The site on the target, a bacterial PBS lyase, posed a mixed chemical problem. Its largely helical surface set aliphatic and aromatic side chains among glutamates, aspartates and arginines, so a binder had to cover nonpolar patches while accommodating charges of both signs. The starting binder was a helical miniprotein of 91 residues. All structures and binding effects described here were predicted by computation, and none was measured in a laboratory.

Target sequence: MRNKKDTYISKEDFIKVIADFIEMGHIENIAAMFRQDKENYLLCGDLISDERYMVRIGMAVLFEELSRCNPHDLPLAIPSLRAKLRSETNYVRGDAATLLGIIGTDEAREPLKSLLNDPDRQVVEIVQDILSCP

Starting binder sequence: DKSIEELEEEAKKILDELFELGGNPYVFVLFPYLREAVKHKDPDMFRQLIRIARAFLRAHRHHTDNEELIELYEEFLELLKKMLEMVEENQ

This is the structural model for those sequences.
């Protein structure tokens, strides 16, 4: 008995497939998937946690693409991204902050204020840069 | 005084160097974005480019000690900021 439209792949395997496509630079395919199924926005916290920096860079490109074509859907990613602002891993906190900055709404920017005192200098610089832009 | 098209050519040379240094497939995305921003002289397209380039620079600063790569992204950002200023002044 399947839960979701006869798919057998685990959530973890699905996230890995998306991350692999992002690492390869296939952003347009992933953007199309996000336009077709808004539940994919819930995966953004897991995607930004990938250890491969190419995946994290690709997420920024993906979010810029989505901000052009589907700006009203981007806030769906906020809960999973704000959860990553408390990650033990400094680059996860920094890259989550970057994506929240691309979303740009008051809801996305408000949690960034707590990172102005982050122990990692680069995280502080990222957040300062984002918050200095209206 | 350089034209926006002359600055575009300088920016393209930097993108070529970034591509040769890193093998980063996302540098390919920056070429057409730059071309369209200059073609349309649209400040929002330049702002988008600047955001992407900043994200690349931030990720590389965390990932690598390669100062040549970092300096190239910083130069690219400065050119984009100059182009944005020119476009905004001509609105």
């Amino acid at each position: 008995m399947r839960n979701k439209k006869d798919t057998y792949i685990s959530k973890e395997d699905f996230i890995k497939v998306i991350a692999d496509f992002i690492e390869m630079g296939h952003i347009e395919n992933i953007a199309a998937m996000f336009r077709q199924d808004k539940e994919n926005y819930l995966l953004c916290g897991d995607l930004i946690s990938d250890e491969r920096y190419m995946v994290r860079i690709g997420m920024a490109v993906l979010f810029e693409e989505l901000s052009r074509c589907n700006p009203h859907d981007l806030p769906l990613a906020i809960p999973s991204l704000r959860a990553k602002l408390r990650s033990e891993t400094n680059y996860v906190r920094g890259d989550a902050a970057t994506l929240l900055g691309i979303i740009g709404t008051d809801e996305a920017r408000e949690p960034l204020k707590s990172l102005l005192n982050d122990p990692d200098r680069q995280v502080v610089e990222i957040v300062q840069d984002i918050l200095s832009c209206p | 005084d350089k034209s926006i098209e002359e600055l575009e050519e300088e920016a393209k040379k930097i993108l070529d160097e970034l591509f040769e240094l890193g093998g980063n497939p996302y540098v390919f995305v920056l070429f057409p974005y730059l071309r369209e921003a200059v073609k349309h002289k649209d400040p929002d397209m330049f702002r988008q480019l600047i955001r992407i380039a900043r994200a690349f620079l931030r990720a590389h600063r965390h990932h690598t000690d390669n100062e040549e790569l970092i300096e190239l992204y910083e130069e690219f950002l400065e050119l984009l900021k100059k182009m944005l200023e020119m476009v905004e002044e001509n609105q």

## Design 1

Threonine in place of binder Ser3 was predicted to favor binding to the target. Neither side chain made steady target contact. Elsewhere, binder Tyr33 gained a hydrogen bond to target Arg68 and binder Ala59 met target Tyr53, but the contacts did not explain how this loop edit helped. It was carried forward.

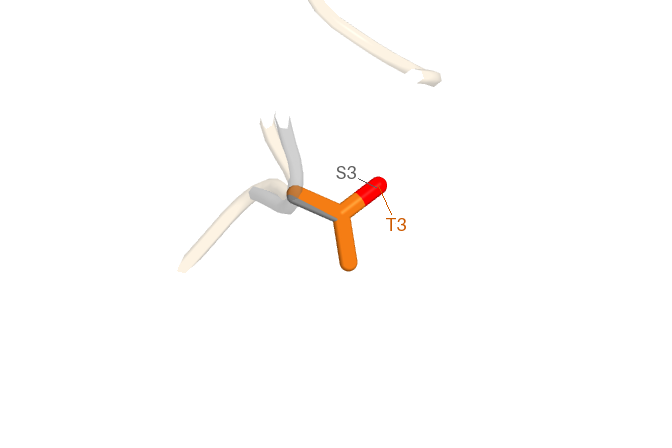
Threonine in place of binder Ser3, with the old side chain gray and the new one orange; target residues, blue in the close-ups, are too distant to appear here. These views use one predicted model apiece and draw its polar contacts as dashes; the text counts only contacts that most of the models share.

## Design 2

Aspartate in place of binder His63 likely disfavored complex formation in the model, and was dropped. Like the histidine, it lay against target Tyr53, and it added a salt bridge to target Arg56. An aromatic ring beside that tyrosine may have been worth more than the charge pair.

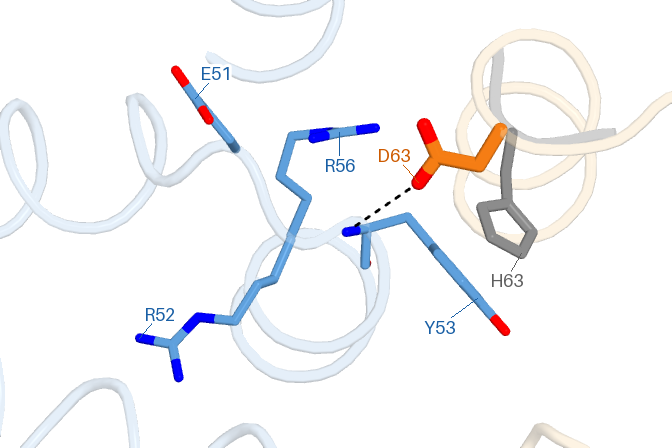
Aspartate in place of binder His63, with target Tyr53 and Arg56.

## Design 3

Arginine in place of Gln48 and tyrosine in place of Arg58 in the binder were expected to raise affinity. Arg48 turned a hydrogen bond with target Glu64 into a salt bridge. Tyr58 gave up a salt bridge to target Asp95, but hydrogen-bonded to the backbone of target Asn90 and extended its packing to Tyr91 and Gln122. Either edit could have helped, and both were kept.

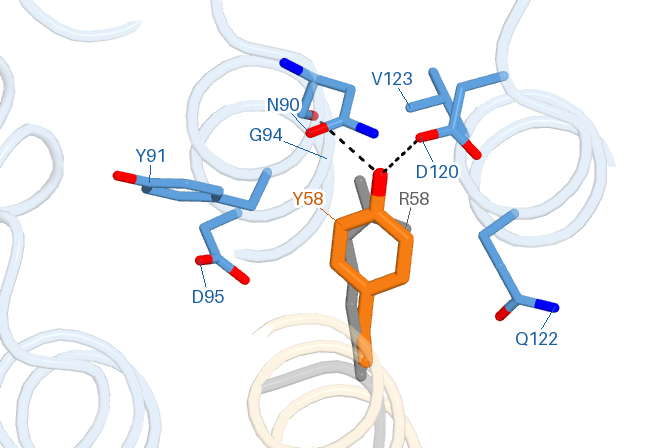
Tyrosine in place of binder Arg58, with target Asn90, Tyr91, Asp95 and Gln122.

## Design 4

Per the model, lysine in place of binder Arg54 and aspartate in place of His62 probably enhanced recognition of the target. Lys54 preserved the salt bridge to target Asp129. Asp62 exchanged contact with target Tyr91 for a salt bridge to Arg56 and a hydrogen bond to Gln122, plausibly a better use of these polar neighbors. Binder Tyr58 lost its bond to target Asn90 but gained one to Gln122. The pair was retained.

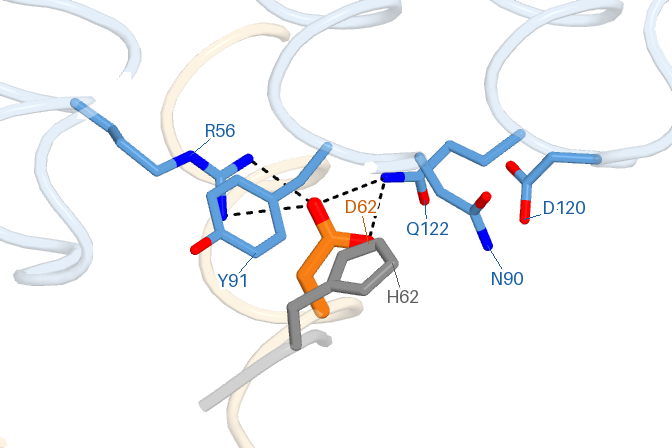
Aspartate in place of binder His62, with target Arg56, Tyr91 and Gln122.

## Design 5

Relative to the best design so far, a binder with tyrosine in place of both Arg47 and His60 was predicted to bind about the same. Position 47 had no steady target contact either way. Tyr60 kept the histidine's contact with target Tyr53 and also reached Ile57, to no evident benefit. Neither edit was adopted.

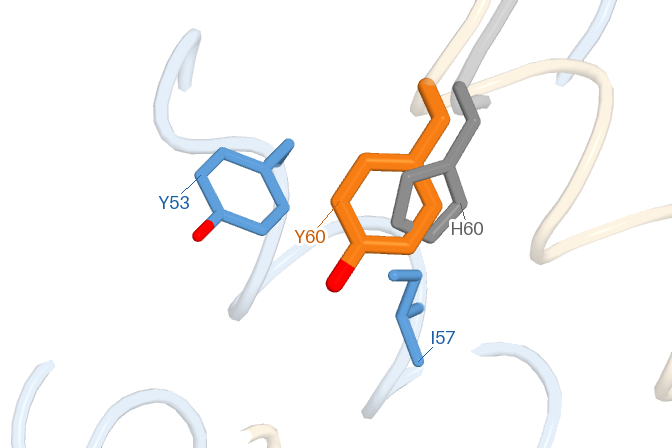
Tyrosine in place of binder His60, with target Tyr53 and Ile57.

## Design 6

The computed verdict on aspartate in place of binder Tyr26, arginine in place of Ile52 and glycine in place of Ala55 was greatly reduced binding. Tyr26 had hydrogen-bonded to the backbone of target Ile22 and nestled among Gly25, Ile27, Met54, Ile57, Gly58 and Val61. Aspartate, short and charged, touched only Ile57, and the pose shifted. Arg52 paired with target Glu64, but binder Arg48 lost that partner. Emptying the nonpolar pocket was a likely cause, although Gly55 may also have loosened its helix. All were discarded.

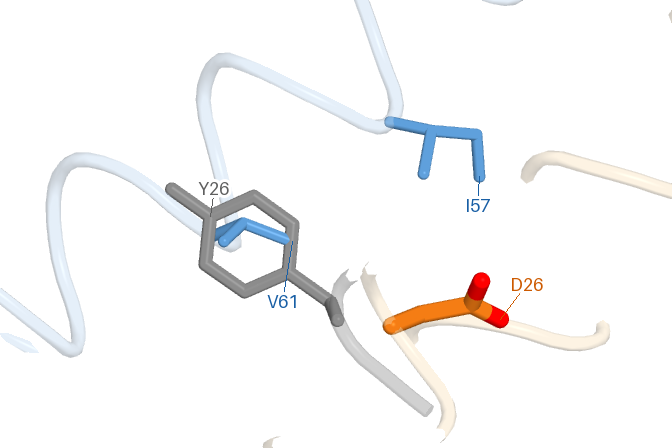
Aspartate in place of binder Tyr26, with target Ile57 and Val61.

## Design 7

Valine in place of Tyr26 and phenylalanine in place of Lys54, both within the binder's binding region, were predicted to strongly disfavor binding. The complex could not be modelled reliably, and the edits were dropped. Valine lacked the reach and hydroxyl of tyrosine, while phenylalanine could not form a salt bridge with target Asp129; either loss might have sufficed.

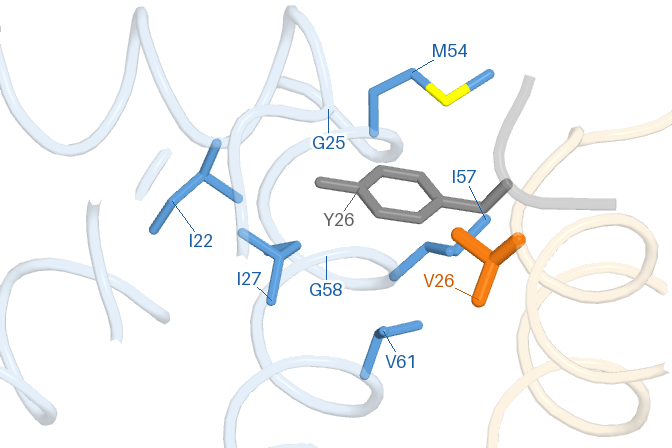
Valine in place of binder Tyr26, laid onto the earlier pose, with target Ile22, Ile27, Met54, Ile57 and Val61.

## Design 8

Asparagine in place of binder His40, lysine in place of Leu57 and valine in place of Ala59 likely favored complex formation in the model. Asn40 stayed clear of the target, and Lys57 only grazed target Glu125. Whereas the alanine had touched target Ile57, Val59 also reached Tyr53 and Arg56. Better filling of this space was a plausible explanation, though not tested alone. All three were carried forward.

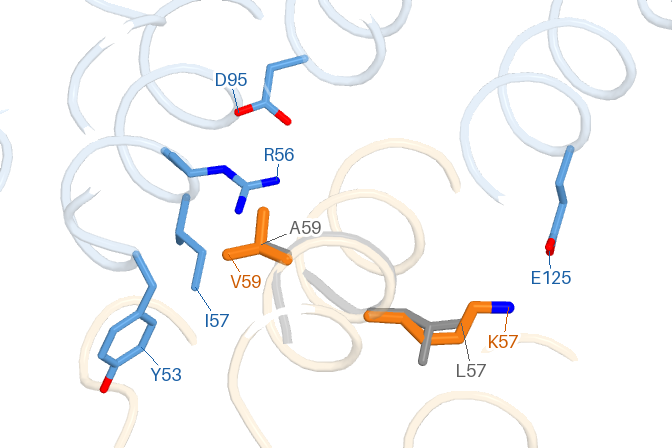
Valine in place of binder Ala59 and lysine in place of Leu57, with target Tyr53, Arg56, Ile57 and Glu125.

## Design 9

Tyrosine in place of His60 in the binder, this time alone, was expected to leave affinity essentially intact. Both rings rested against target Tyr53 and Ile57, so the larger one apparently added little. Histidine remained.

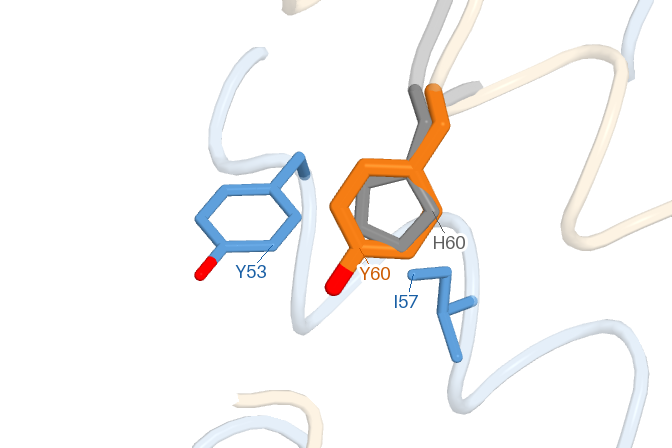
Tyrosine in place of binder His60, with target Tyr53 and Ile57.

## Design 10

Per the model, glutamate in place of binder Lys54 and leucine in place of Val59 probably impaired recognition severely. No trustworthy binding arrangement emerged. Glutamate would have faced target Asp129 with a like charge, and leucine may have crowded the space beside target Tyr53, Arg56 and Ile57. Neither was kept.

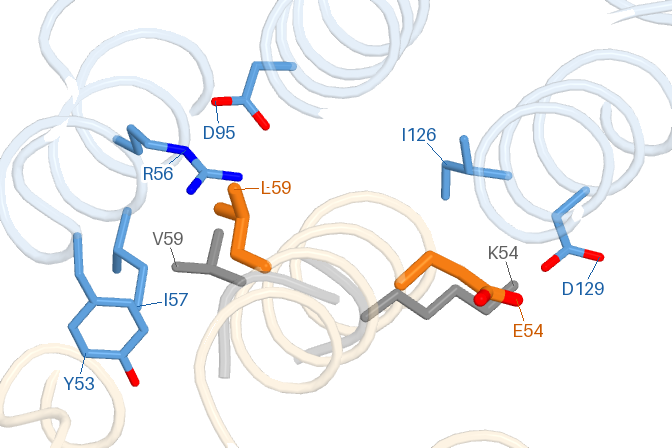
Leucine in place of binder Val59 and glutamate in place of Lys54, with target Tyr53, Arg56, Ile57 and Asp129.

## Design 11

Relative to the best design so far, a binder with serine in place of Pro32, leucine in place of Ile52, methionine in place of Phe56 and tyrosine in place of His63 was predicted to bind better. Tyr63 kept a ring against target Tyr53 while hydrogen-bonding to Arg56 and the backbone of Glu51. Leu52 lay against target Ala60 and Val61 rather than Glu64, a more natural setting for a hydrocarbon. Met56 retained target Ile57 but lost Val61, and Ser32 made no steady contact. The edits were kept together, their shares unresolved.

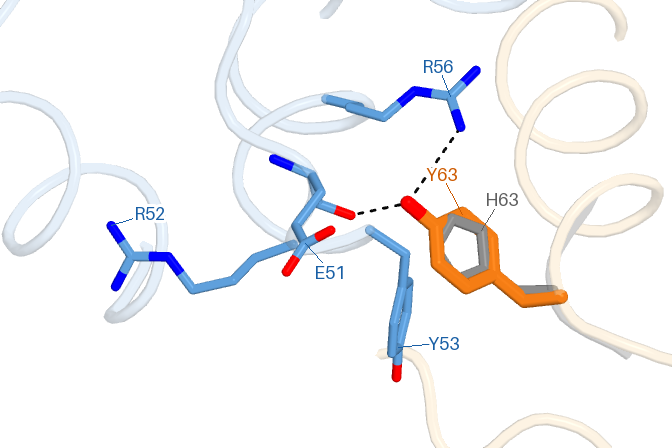
Tyrosine in place of binder His63, with target Glu51, Tyr53 and Arg56.

## Design 12

The computed verdict on isoleucine in place of binder Arg47, alanine in place of Leu80, isoleucine in place of Lys81 and tryptophan in place of Leu84 was essentially unchanged binding. None of these positions engaged the target steadily before or after, which probably explained the tolerance. The edits were not adopted.

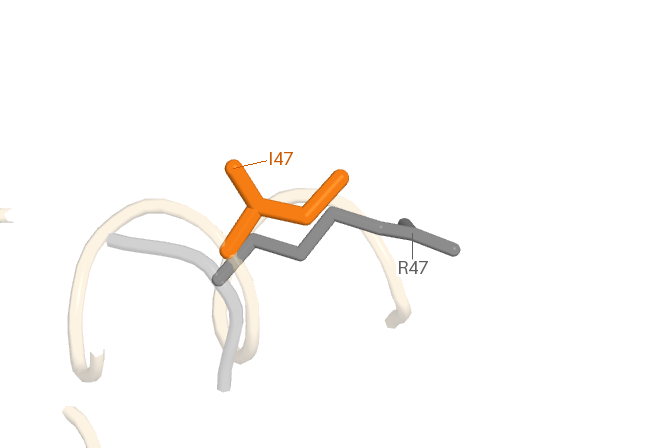
Isoleucine in place of binder Arg47, with no target residue near enough to draw.

## Design 13

Aspartate in place of Asn66, in a binder loop, was predicted to have a neutral influence on binding. Neither residue had a lasting target contact, so the new charge apparently had nothing to act on. Asparagine stayed.

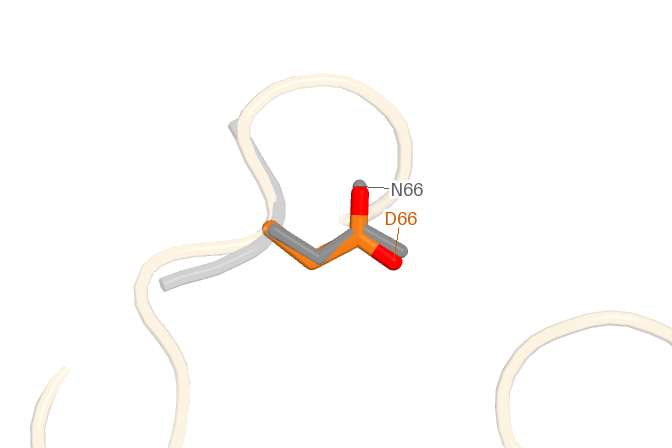
Aspartate in place of binder Asn66, with no target residue close by.

## Design 14

Tyrosine in place of each of binder Gly23, Met45 and Leu52 likely disfavored complex formation in the model, by a wide margin. Tyr23, like the glycine, merely brushed target Tyr53. Tyr45 lost contact with target Arg68, and Tyr52 traded target Ala60 for Glu64. Binder Tyr33 and Glu36 also lost their bonds to target Glu65 and Arg68, respectively, suggesting that added bulk disturbed this polar edge. The set was rejected.

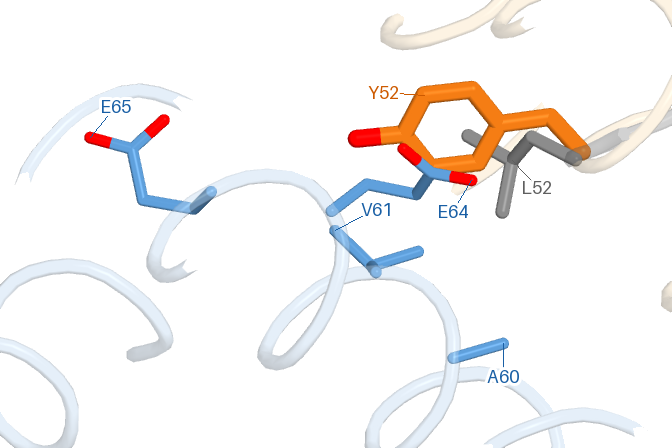
Tyrosine in place of binder Leu52, with target Ala60, Val61, Glu64 and Glu65.

## Design 15

Glutamate in place of Arg48, serine in place of Arg51, arginine in place of Lys57 and phenylalanine in place of Tyr58 in the binder were expected to lower affinity sharply. Target Glu64 lost its salt bridges to both original arginines, leaving a hydrogen bond from Ser51 and a like charge in Glu48, which paired with target Arg68 instead. Phe58 lacked the hydroxyl to bond with target Asp129, and Arg57 made no steady contact. These losses probably compounded, and no edit was retained.

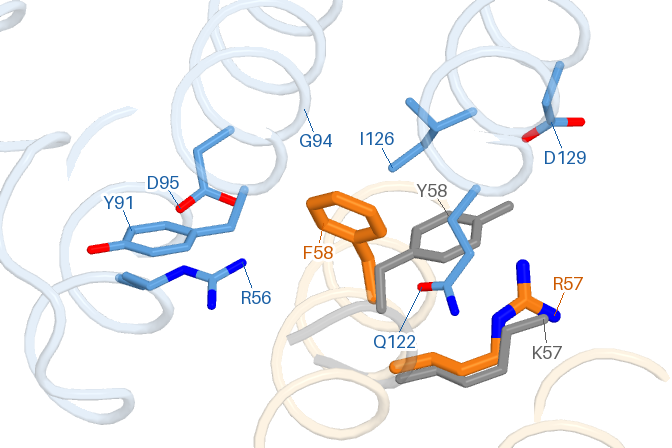
Phenylalanine in place of binder Tyr58 and arginine in place of Lys57, with target Gly94, Gln122, Ile126 and Asp129.

## Design 16

Per the model, histidine in place of binder Tyr33, tyrosine in place of Met45 and glutamate in place of Arg48 probably impaired recognition. His33 lost the hydrogen bond to target Glu65, and Tyr45 again left target Arg68. Glu48 bridged to Arg68 but sat near target Glu64, while binder Glu36 lost its own bridge to Arg68, so the new charge pair seemed a poor exchange. The edits were dropped.

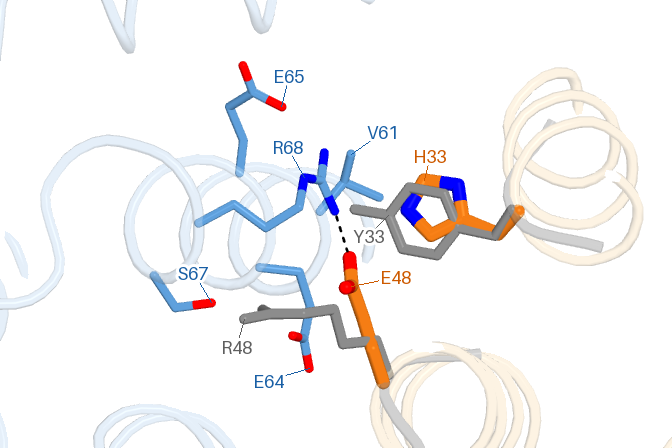
Glutamate in place of binder Arg48 and histidine in place of Tyr33, with target Glu64, Glu65 and Arg68.

## Design 17

Relative to the best design so far, a binder with only tyrosine in place of Arg47 was predicted to bind about the same. The position again made no steady target contact, and a new touch between binder Arg51 and target Ile102 brought no clear advantage. Arginine was retained.

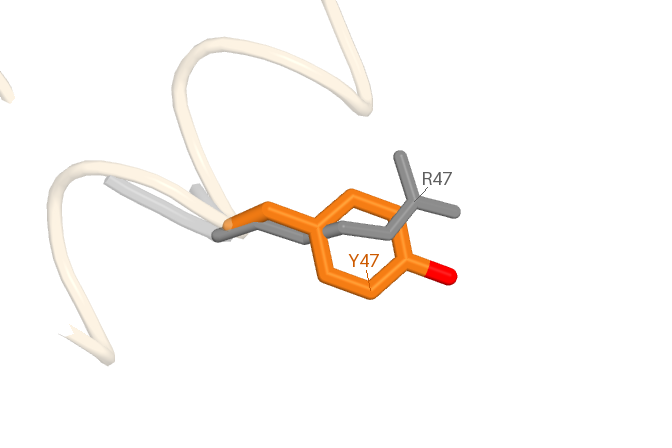
Tyrosine in place of binder Arg47, with no target residue within drawing distance.

## What the predictions favored

Design 11 was the best overall, with a confidently modelled interface and far better predicted binding than the starting binder.

Final binder sequence: DKTIEELEEEAKKILDELFELGGNPYVFVLFSYLREAVKNKDPDMFRRLIRLAKAMKYVHRDYTDNEELIELYEEFLELLKKMLEMVEENQ

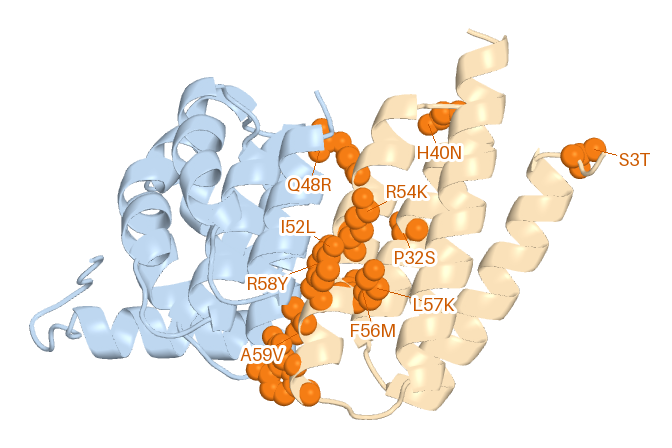
The final complex, with the target pale blue, the binder pale orange and side chains that differ from the start as orange spheres.

The predictions favored a nonpolar center flanked by matched polar groups, although most evidence came from combined edits. Binder Tyr26 filled the pocket around target Ile27, Met54, Ile57 and Val61, supported by moderately sized hydrophobic residues at binder positions 52, 56 and 59. Target Tyr53 suited aromatic neighbors, with histidine or tyrosine at binder position 60 and tyrosine at 63.

Around this center, the preferred binder offered Arg48 and Arg51 to target Glu64, Tyr33 to target Glu65, Glu36 and Met45 to target Arg68, and Asp62 to target Arg56. Target Asp129 was served by a positive charge at binder position 54 and the hydroxyl of Tyr58.

The predictions argued against aspartate at binder position 63 and against combinations that shrank Tyr26, removed the positive charge at 48 or 54, or put larger residues at 45, 52 or 59. Edits at the noncontacting positions 47, 66, 80, 81 and 84 offered no predicted gain.